Researcher: The target is the mitochondrial redox protein fmp46 from leotiomyceta, or possibly one domain of it: MFRAGKTLDVITLFHRPSVQASVRAQTVLRQAAAQASQSATEDQASDHSHQNATVTRTDPFDLEVTEAPPTPDQLRSIFEYVGSGRAGELVKGAASESDALRKVKEDGGLFIRPVTVDWNEGRAVIGDNDSEILKLLKMDKKSEAGP

The starting design is a 75-residue minibinder: SEPEEDIDAMIGLLEGLPQKKIMGKAMSLMALYKRQRKADGMSDERLAEVEERYNARVDALARRRRREEAEARRQ

Co-folded model of the target and the binder:
């Protein structure tokens, strides 16, 4: 029986196992999810006096890995998250967002993987750049102020 | 309980949200549902069927809310 309760934010990886960059992105995200779970436990044990200086995210998240293409509304959201003019980076051969929506509806294989999406914060990363993925998760090293 | 009742409950929790909030909450609710039903022994095949029906309902709600918000801006 479903009981509404505490939910976790969801991070989706649009994945294609045959694409090496997508496998690399999955590895980064799996490691980040495990580390976020460790950090949440450490926060609950607040009397600990040391911690790693490289991780700042304190909330765990659910990682969803899917080979399915985004739905039309998901794709519209991703366009909003990455900013205008990037349809061709998300959908093979797309000349516009309208063209991209039509193309993916007809052939979901045209949606380029990997793409990592944080639906709750409204962020997305195209590709397998570790720094950009960690920044999306708020798990990057904080910028040091300085010359 | 019946999956349709569970879907109705989750959709009900999305009613009233602005369009930009629907997707994130919908995903979080389905993730919670999957954890509970897997603990109850529901098969992956059955979960996929429930998720597909749920996602169709979420998409319909999101499209309706998007239209409502667009109409509100025109006034």
């Amino acid at each position: 029986m479903f009981r509404a309760g505490k939910t976790l934010d969801v991070i989706t990886l649009f994945h294609r196992p045959s694409v090496q960059a997508s496998v690399r992105a999955q590895t980064v995200l799996r490691q980040a999810a495990a580390q976020a779970s460790q950090s949440a436990t450490e926060d609950q044990a607040s009397d600990h006096s040391h911690q790693n200086a490289t991780v700042t995210r304190t909330d765990p998240f659910d990682l969803e890995v899917t080979e399915a293409p985004p739905t039309p509304d998901q794709l519209r959201s991703i366009f909003e998250y990455v900013g205008s003019g990037r349809a061709g980076e998300l959908v093979k051969g797309a000349a516009s967002e309208s063209d991209a929506l039509r193309k993916v509806k007809e052939d979901g294989g045209l949606f380029i993987r990997p793409v990592t999406v944080d639906w709750n914060e409204g962020r997305a990363v195209i590709g397998d750049n570790d720094s950009e993925i960690l920044k999306l998760l708020k798990m990057d090293k904080k910028s040091e102020a300085g010359p | 309980s019946e999956p349709e009742e569970d879907i109705d409950a989750m959709i009900g929790l999305l009613e009233g949200l602005p369009q930009k909030k629907i997707m994130g909450k919908a995903m979080s609710l389905m993730a919670l549902y999957k954890r509970q039903r897997k603990a109850d022994g529901m098969s992956d095949e059955r979960l996929a069927e429930v998720e597909e029906r749920y996602n169709a309902r979420v998409d319909a709600l999101a499209r309706r809310r998007r239209r409502e918000e667009a109409e509100a801006r025109r006034q």

Where do they meet?

Modeller: Binder helices 1 and 2 surround Phe2 in the target's N-terminal loop. Helix 2 also lies against target Val10, Asp62 and Trp119, while helix 3 reaches the target helix bearing Asp73 and Glu80. All structures and outcomes here are computed predictions, plausible but unconfirmed by measurement.

Researcher: What does Gly24→Ala do in binder helix 2?

Modeller: It is predicted to be advantageous and is carried forward. Glycine makes a backbone hydrogen bond to target Asn120, whereas alanine rests against both Asn120 and Trp119. The added methyl probably fills a small space and steadies the helix.

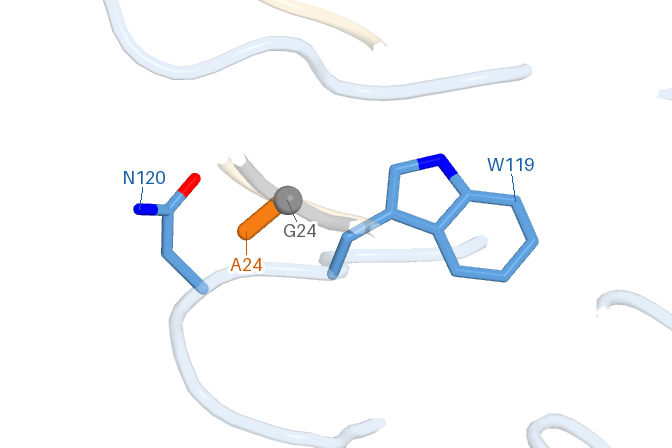
Gly24→Ala beside target Trp119 and Asn120, with the old residue gray, the new one orange and target residues blue. Throughout, dashed lines are the polar contacts of just the one model drawn; the text counts only contacts that most of the models share.

Researcher: And Met27→Phe + Asn55→Phe, in helices 2 and 3?

Modeller: This variant greatly outperforms the best design so far in silico, so both substitutions stay. Binder Phe27 keeps methionine's contacts with target Val10 and Trp119 and adds Gln74, while position 55 only grazes the target before and after. A ring plausibly fills this largely hydrophobic patch better, though the pair alone cannot establish that.

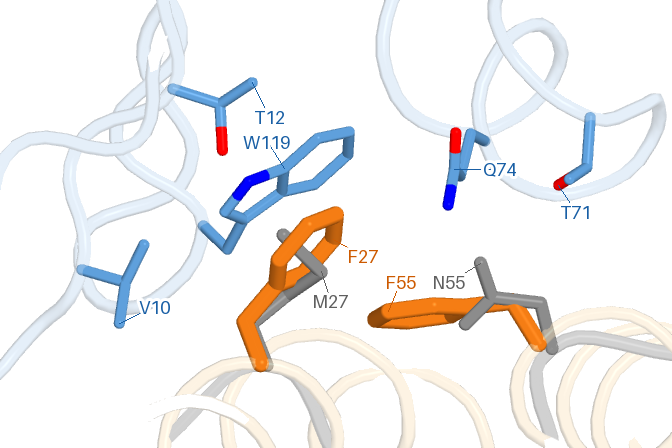
Met27→Phe + Asn55→Phe with target Val10, Thr12, Thr71, Gln74 and Trp119.

Researcher: How about Arg35→Leu + Arg37→Asn in helix 2?

Modeller: The pair is predicted to be severely damaging and is dropped. Leucine lies against target residues 62 to 64 but cannot replace the salt bridge to Asp62. Asparagine loses the hydrogen bond to the backbone of target Met1, and the binder shifts. Either loss could matter.

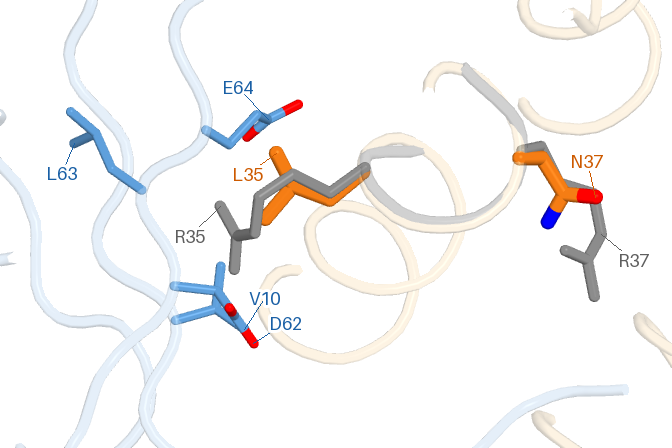
Arg35→Leu + Arg37→Asn near target Asp62, Leu63 and Glu64, with the old binder superposed on the new pose.

Researcher: What happens with Asp59→Phe in helix 3?

Modeller: It underperforms badly in silico. Aspartate hydrogen-bonds to target Thr71 and the backbone of Asp73. Phenylalanine cannot, and instead meets target Asp73, Gln74 and Trp119 with the binder docked differently.

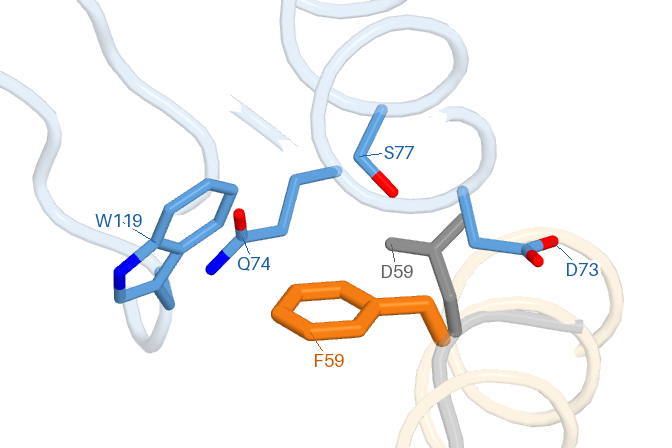
Asp59→Phe near target Asp73, Gln74 and Trp119, with the old binder superposed on the new pose.

Researcher: And Met23→Thr in helix 2?

Modeller: It is predicted to be tolerated, without gain, so methionine stays. The shorter threonine gives up target Gln74 but still reaches Trp119, suggesting that this position's contact with Gln74 is dispensable.

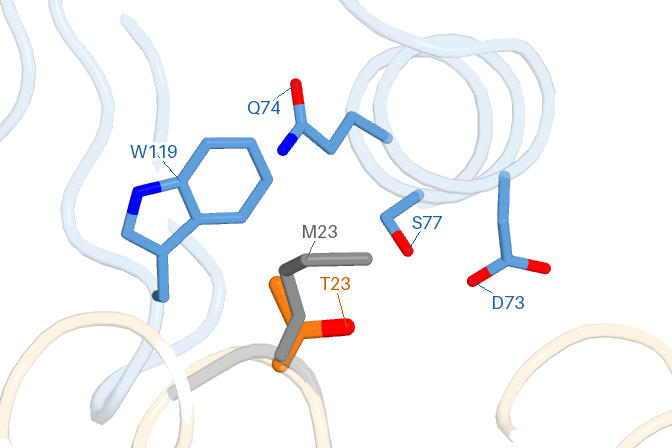
Met23→Thr with target Asp73, Gln74, Ser77 and Trp119.

Researcher: What about Leu29→Ile + Asp59→Thr?

Modeller: The variant underperforms by a wide margin in silico. In the best design so far, Leu29 touches target Phe2 and Asp59 bonds to target Thr71 and Asp73. The variant cannot be placed reliably, so its contacts are unknown. Both new residues are beta-branched, which may strain their helices.

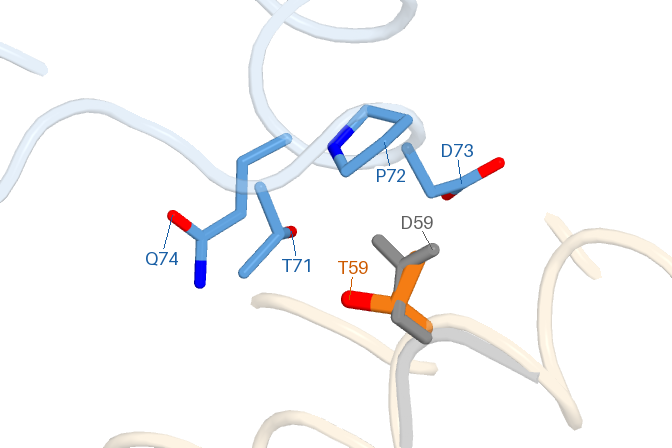
Asp59→Thr near target Thr71 to Gln74, with the variant superposed on the earlier pose.

Researcher: And Gln19→Asn + Arg66→His, in helices 2 and 3?

Modeller: Together they are predicted to be highly damaging. Binder Gln19 only brushes the target, whereas Arg66 forms salt bridges with target Asp73 and Glu80 and a hydrogen bond with Ser77. No dependable arrangement emerges for the variant, but histidine, shorter and mostly neutral, seems a poor match for that acidic surface.

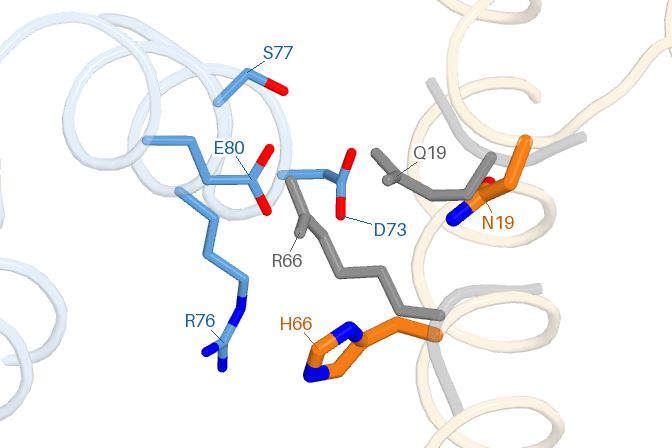
Gln19→Asn + Arg66→His near target Asp73, Arg76, Ser77 and Glu80, with the variant superposed on the earlier pose.

Researcher: How does Leu29→Pro fare?

Modeller: In silico it underperforms severely. The contact with target Phe2 disappears, and the binder shifts, taking its Phe27 off target Val10. Proline lacks a backbone amide hydrogen and probably distorts helix 2.

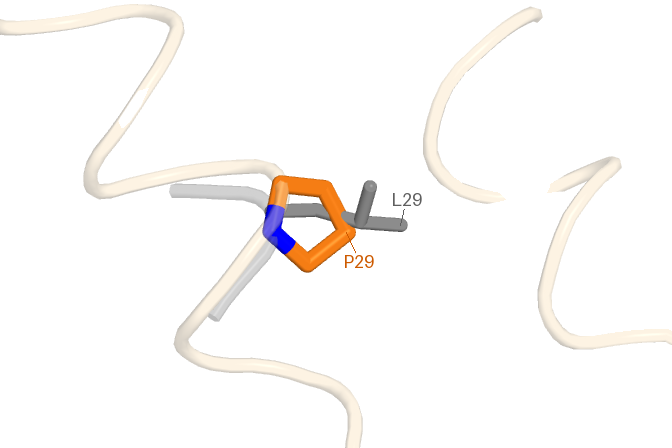
Leu29→Pro, with the old binder superposed on the new pose.

Researcher: What about Glu51→Arg + Arg63→Ala in helix 3?

Modeller: This outperforms the best design so far in silico, and both substitutions are kept. Binder Glu51 sits near the like charge of target Glu64. Arginine instead forms a salt bridge with it, taking over from binder Lys34, and leans on target Thr66. Position 63 remains marginal to the interface, so turning repulsion into attraction is the likelier explanation, although neither substitution is isolated.

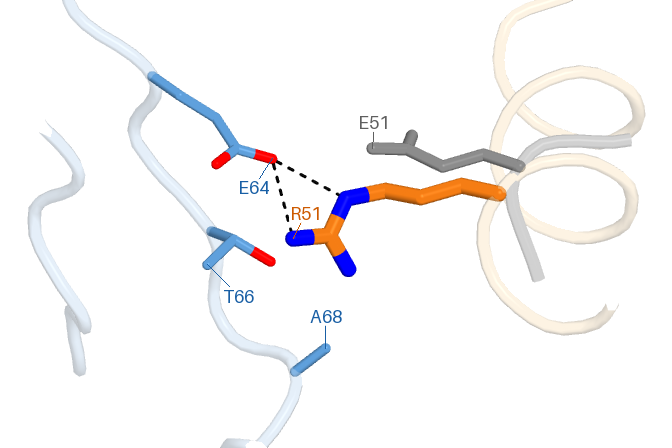
Glu51→Arg with target Glu64, Thr66 and Ala68.

Researcher: And Asp59→Ala?

Modeller: It is predicted to be strongly damaging. Alanine still touches target Asp73 but loses the hydrogen bonds to its backbone and to Thr71. Aspartate probably caps the start of that target helix, where exposed backbone amides welcome a negative charge.

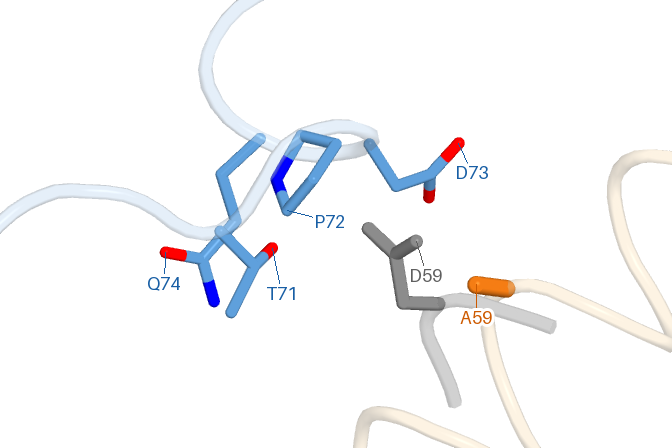
Asp59→Ala with target Thr71, Pro72, Asp73 and Gln74.

Researcher: What does Arg51→Tyr + Asp59→Gly do?

Modeller: It underperforms heavily in silico. Both new residues scarcely reach the target, so position 51's salt bridge and position 59's hydrogen bonds vanish together. Binder Lys34 pairs with target Glu64 again, evidently without compensating.

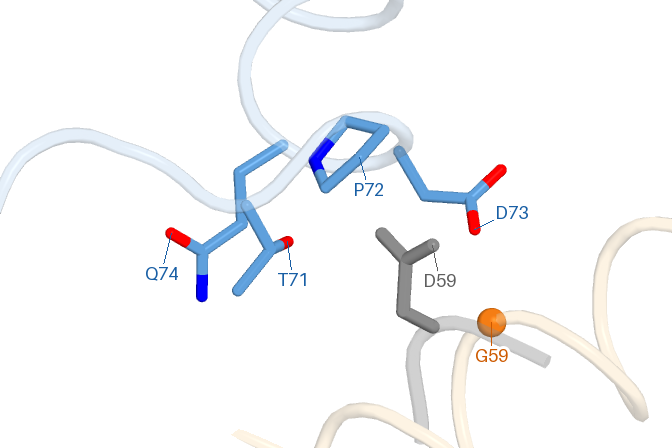
Asp59→Gly with target Thr71, Pro72, Asp73 and Gln74.

Researcher: How about Asp6→Leu in helix 1?

Modeller: That is predicted to be damaging. Aspartate lies against target Phe2 and hydrogen-bonds to its backbone, while leucine finds no lasting contact. Binder Arg37 also loses its bond to target Met1, suggesting a wider disturbance around the N-terminal loop.

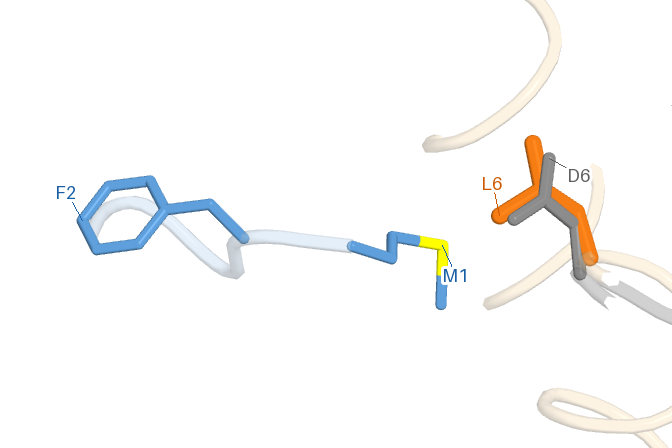
Asp6→Leu with target Met1 and Phe2.

Researcher: And Gln19→Asn on its own?

Modeller: It is predicted to be tolerated, but brings no gain and is not kept. Faint contacts with target Asp73 and Ser77 disappear, as does the salt bridge from binder Arg66 to target Glu80. This points to Arg66→His as the problem in the earlier pair, although the surrounding design has since changed.

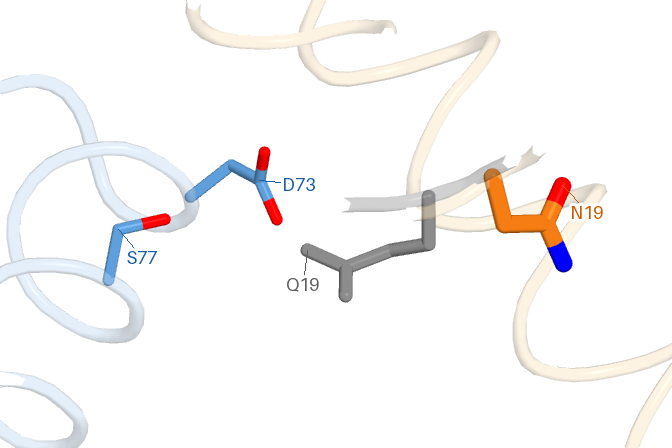
Gln19→Asn with target Asp73 and Ser77.

Researcher: What about Glu2→Gln + Ala31→Ser, in the binder's opening loop and helix 2?

Modeller: Performance is essentially unchanged in silico, and neither is adopted. Binder position 2 has no stable contact either way. Ser31 gains a hydrogen bond to target Asp62, which alanine only skims, but binder Arg35 loses its salt bridge there. The effects may cancel.

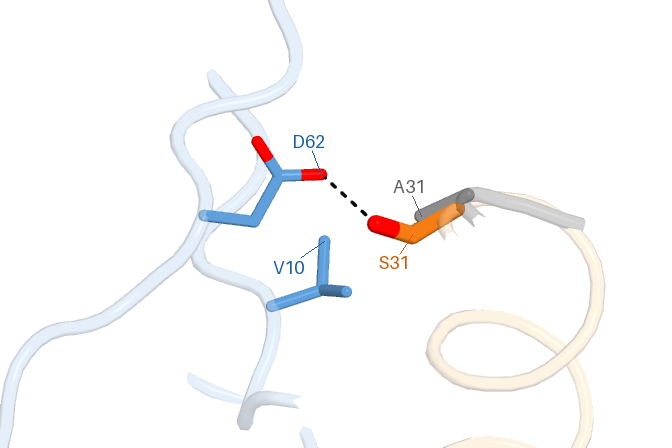
Ala31→Ser with target Val10 and Asp62.

Researcher: And Phe27→Met + Arg35→Lys?

Modeller: This pair is predicted to be very damaging. It removes the ring lying against target Val10, Glu64, Gln74 and Trp119, and shortens the partner of target Asp62. The variant's placement is too uncertain for its contacts to apportion blame.

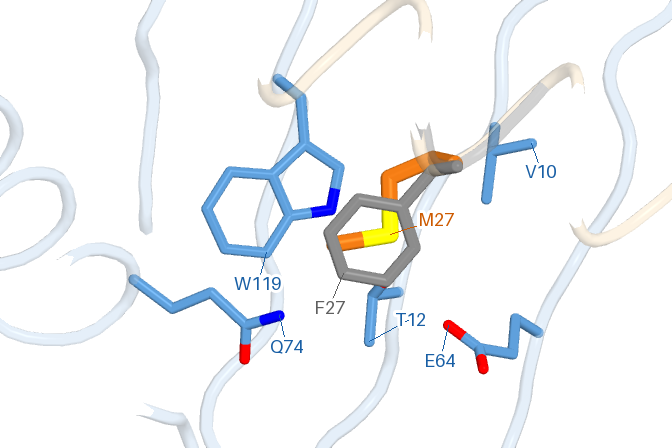
Phe27→Met near target Val10, Glu64, Gln74 and Trp119, with the variant superposed on the earlier pose.

Researcher: How does Leu32→Ile + Asp59→Asn fare?

Modeller: It underperforms sharply in silico. Binder Leu32 nestles among target Phe2, Ala4, Gly5 and Thr7, whereas isoleucine meets Phe2 and Val10 in a shifted complex. Asparagine, despite resembling aspartate, loses position 59's hydrogen bonds. Either substitution could be responsible.

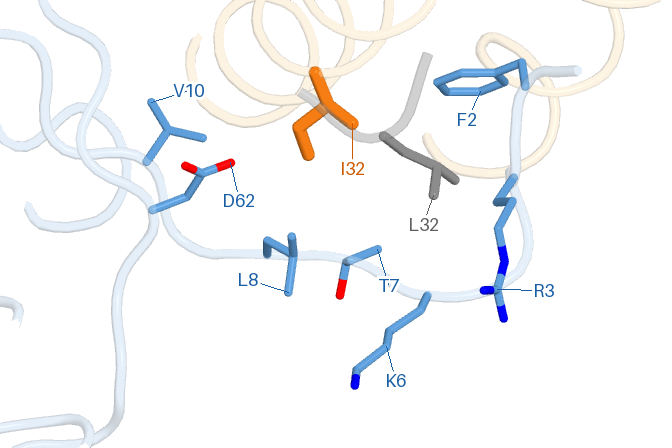
Leu32→Ile with target residues including Phe2, Thr7 and Val10.

Researcher: What about Phe27→Ile?

Modeller: It is predicted to be severely damaging. Isoleucine retains target Val10 and Trp119 but misses Glu64 and Gln74, and binder Asp59 now sits near the like charge of target Asp73. Hydrophobicity alone seems insufficient without the ring's breadth.

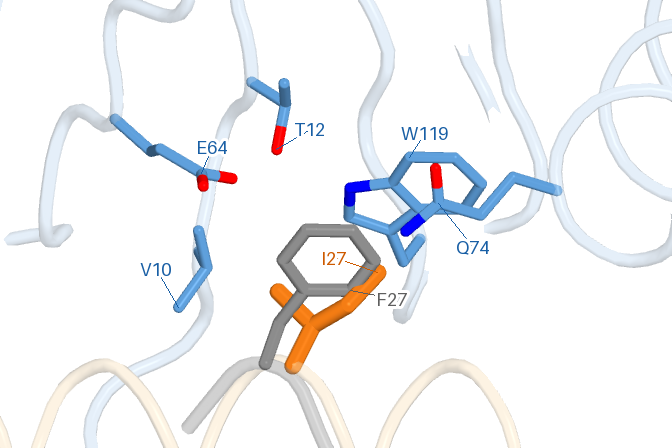
Phe27→Ile with target Val10, Thr12, Glu64, Gln74 and Trp119.

Researcher: And Met10→Tyr in helix 1?

Modeller: The substitution is predicted to be tolerated, with no benefit, so methionine stays. Either side chain touches target Phe2. Binder Ala9 gains contact with that residue while binder Leu32 loses it and Asp6 loses its hydrogen bond. The loop appears adaptable, so that bond alone probably does not explain the Asp6→Leu result.

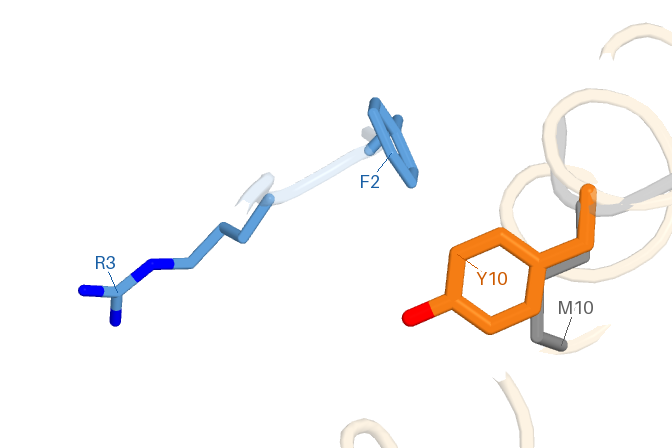
Met10→Tyr with target Phe2 and Arg3.

Researcher: What does Phe27→Gln + Ala62→Thr do?

Modeller: It underperforms in silico. Glutamine keeps target Val10 and Trp119 but loses Glu64 and Gln74. In helix 3, threonine adds a hydrogen bond to alanine's contact with target Asp73, while binder Asp59 loses its bond to target Thr71. Removing the ring plausibly contributes, though the two effects are not separated.

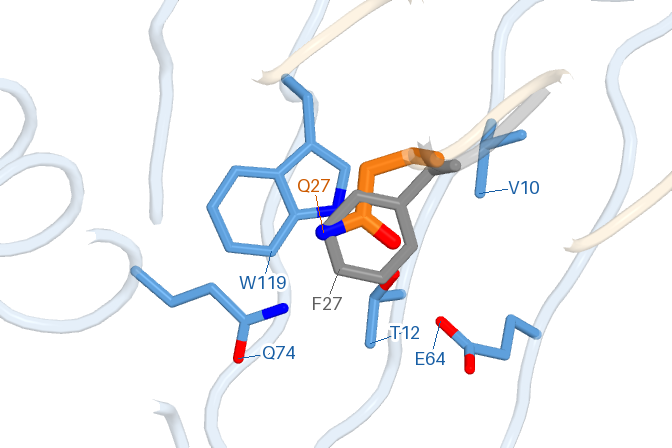
Phe27→Gln with target Val10, Thr12, Glu64, Gln74 and Trp119.

Researcher: Which design is best overall?

Modeller: The one carrying Gly24→Ala + Met27→Phe + Glu51→Arg + Asn55→Phe + Arg63→Ala. It far outperforms the start in silico, with a confidently predicted interface. Its sequence is: SEPEEDIDAMIGLLEGLPQKKIMAKAFSLMALYKRQRKADGMSDERLAEVRERYFARVDALAARRRREEAEARRQ

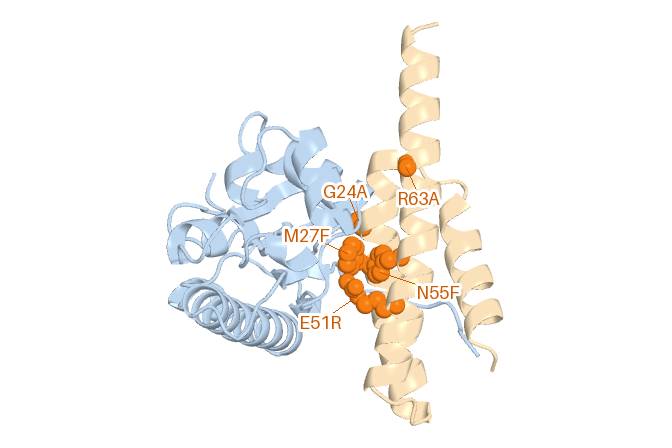
The final complex, with the target pale blue, the binder pale orange and side chains that differ from the start as orange spheres.

Researcher: So what does this target want from a binder?

Modeller: The predictions favor an aromatic ring at binder position 27, against target Val10, Gln74 and Trp119, and aspartate at 59, bonding to target Thr71 and the Asp73 backbone. They prefer alanine to glycine at 24, and favor keeping binder Asp6 and Leu29 beside target Phe2. Less directly, paired substitutions support Leu32 against the N-terminal loop and arginines at 35, 51 and 66, facing target Asp62, Glu64 and Asp73 respectively. Binder positions 2, 10, 19, 23 and 31 allow some latitude. The predictions argue against proline within helix 2, a smaller side chain at 27, stripping positive charge opposite the target's acids, and replacing Asp59.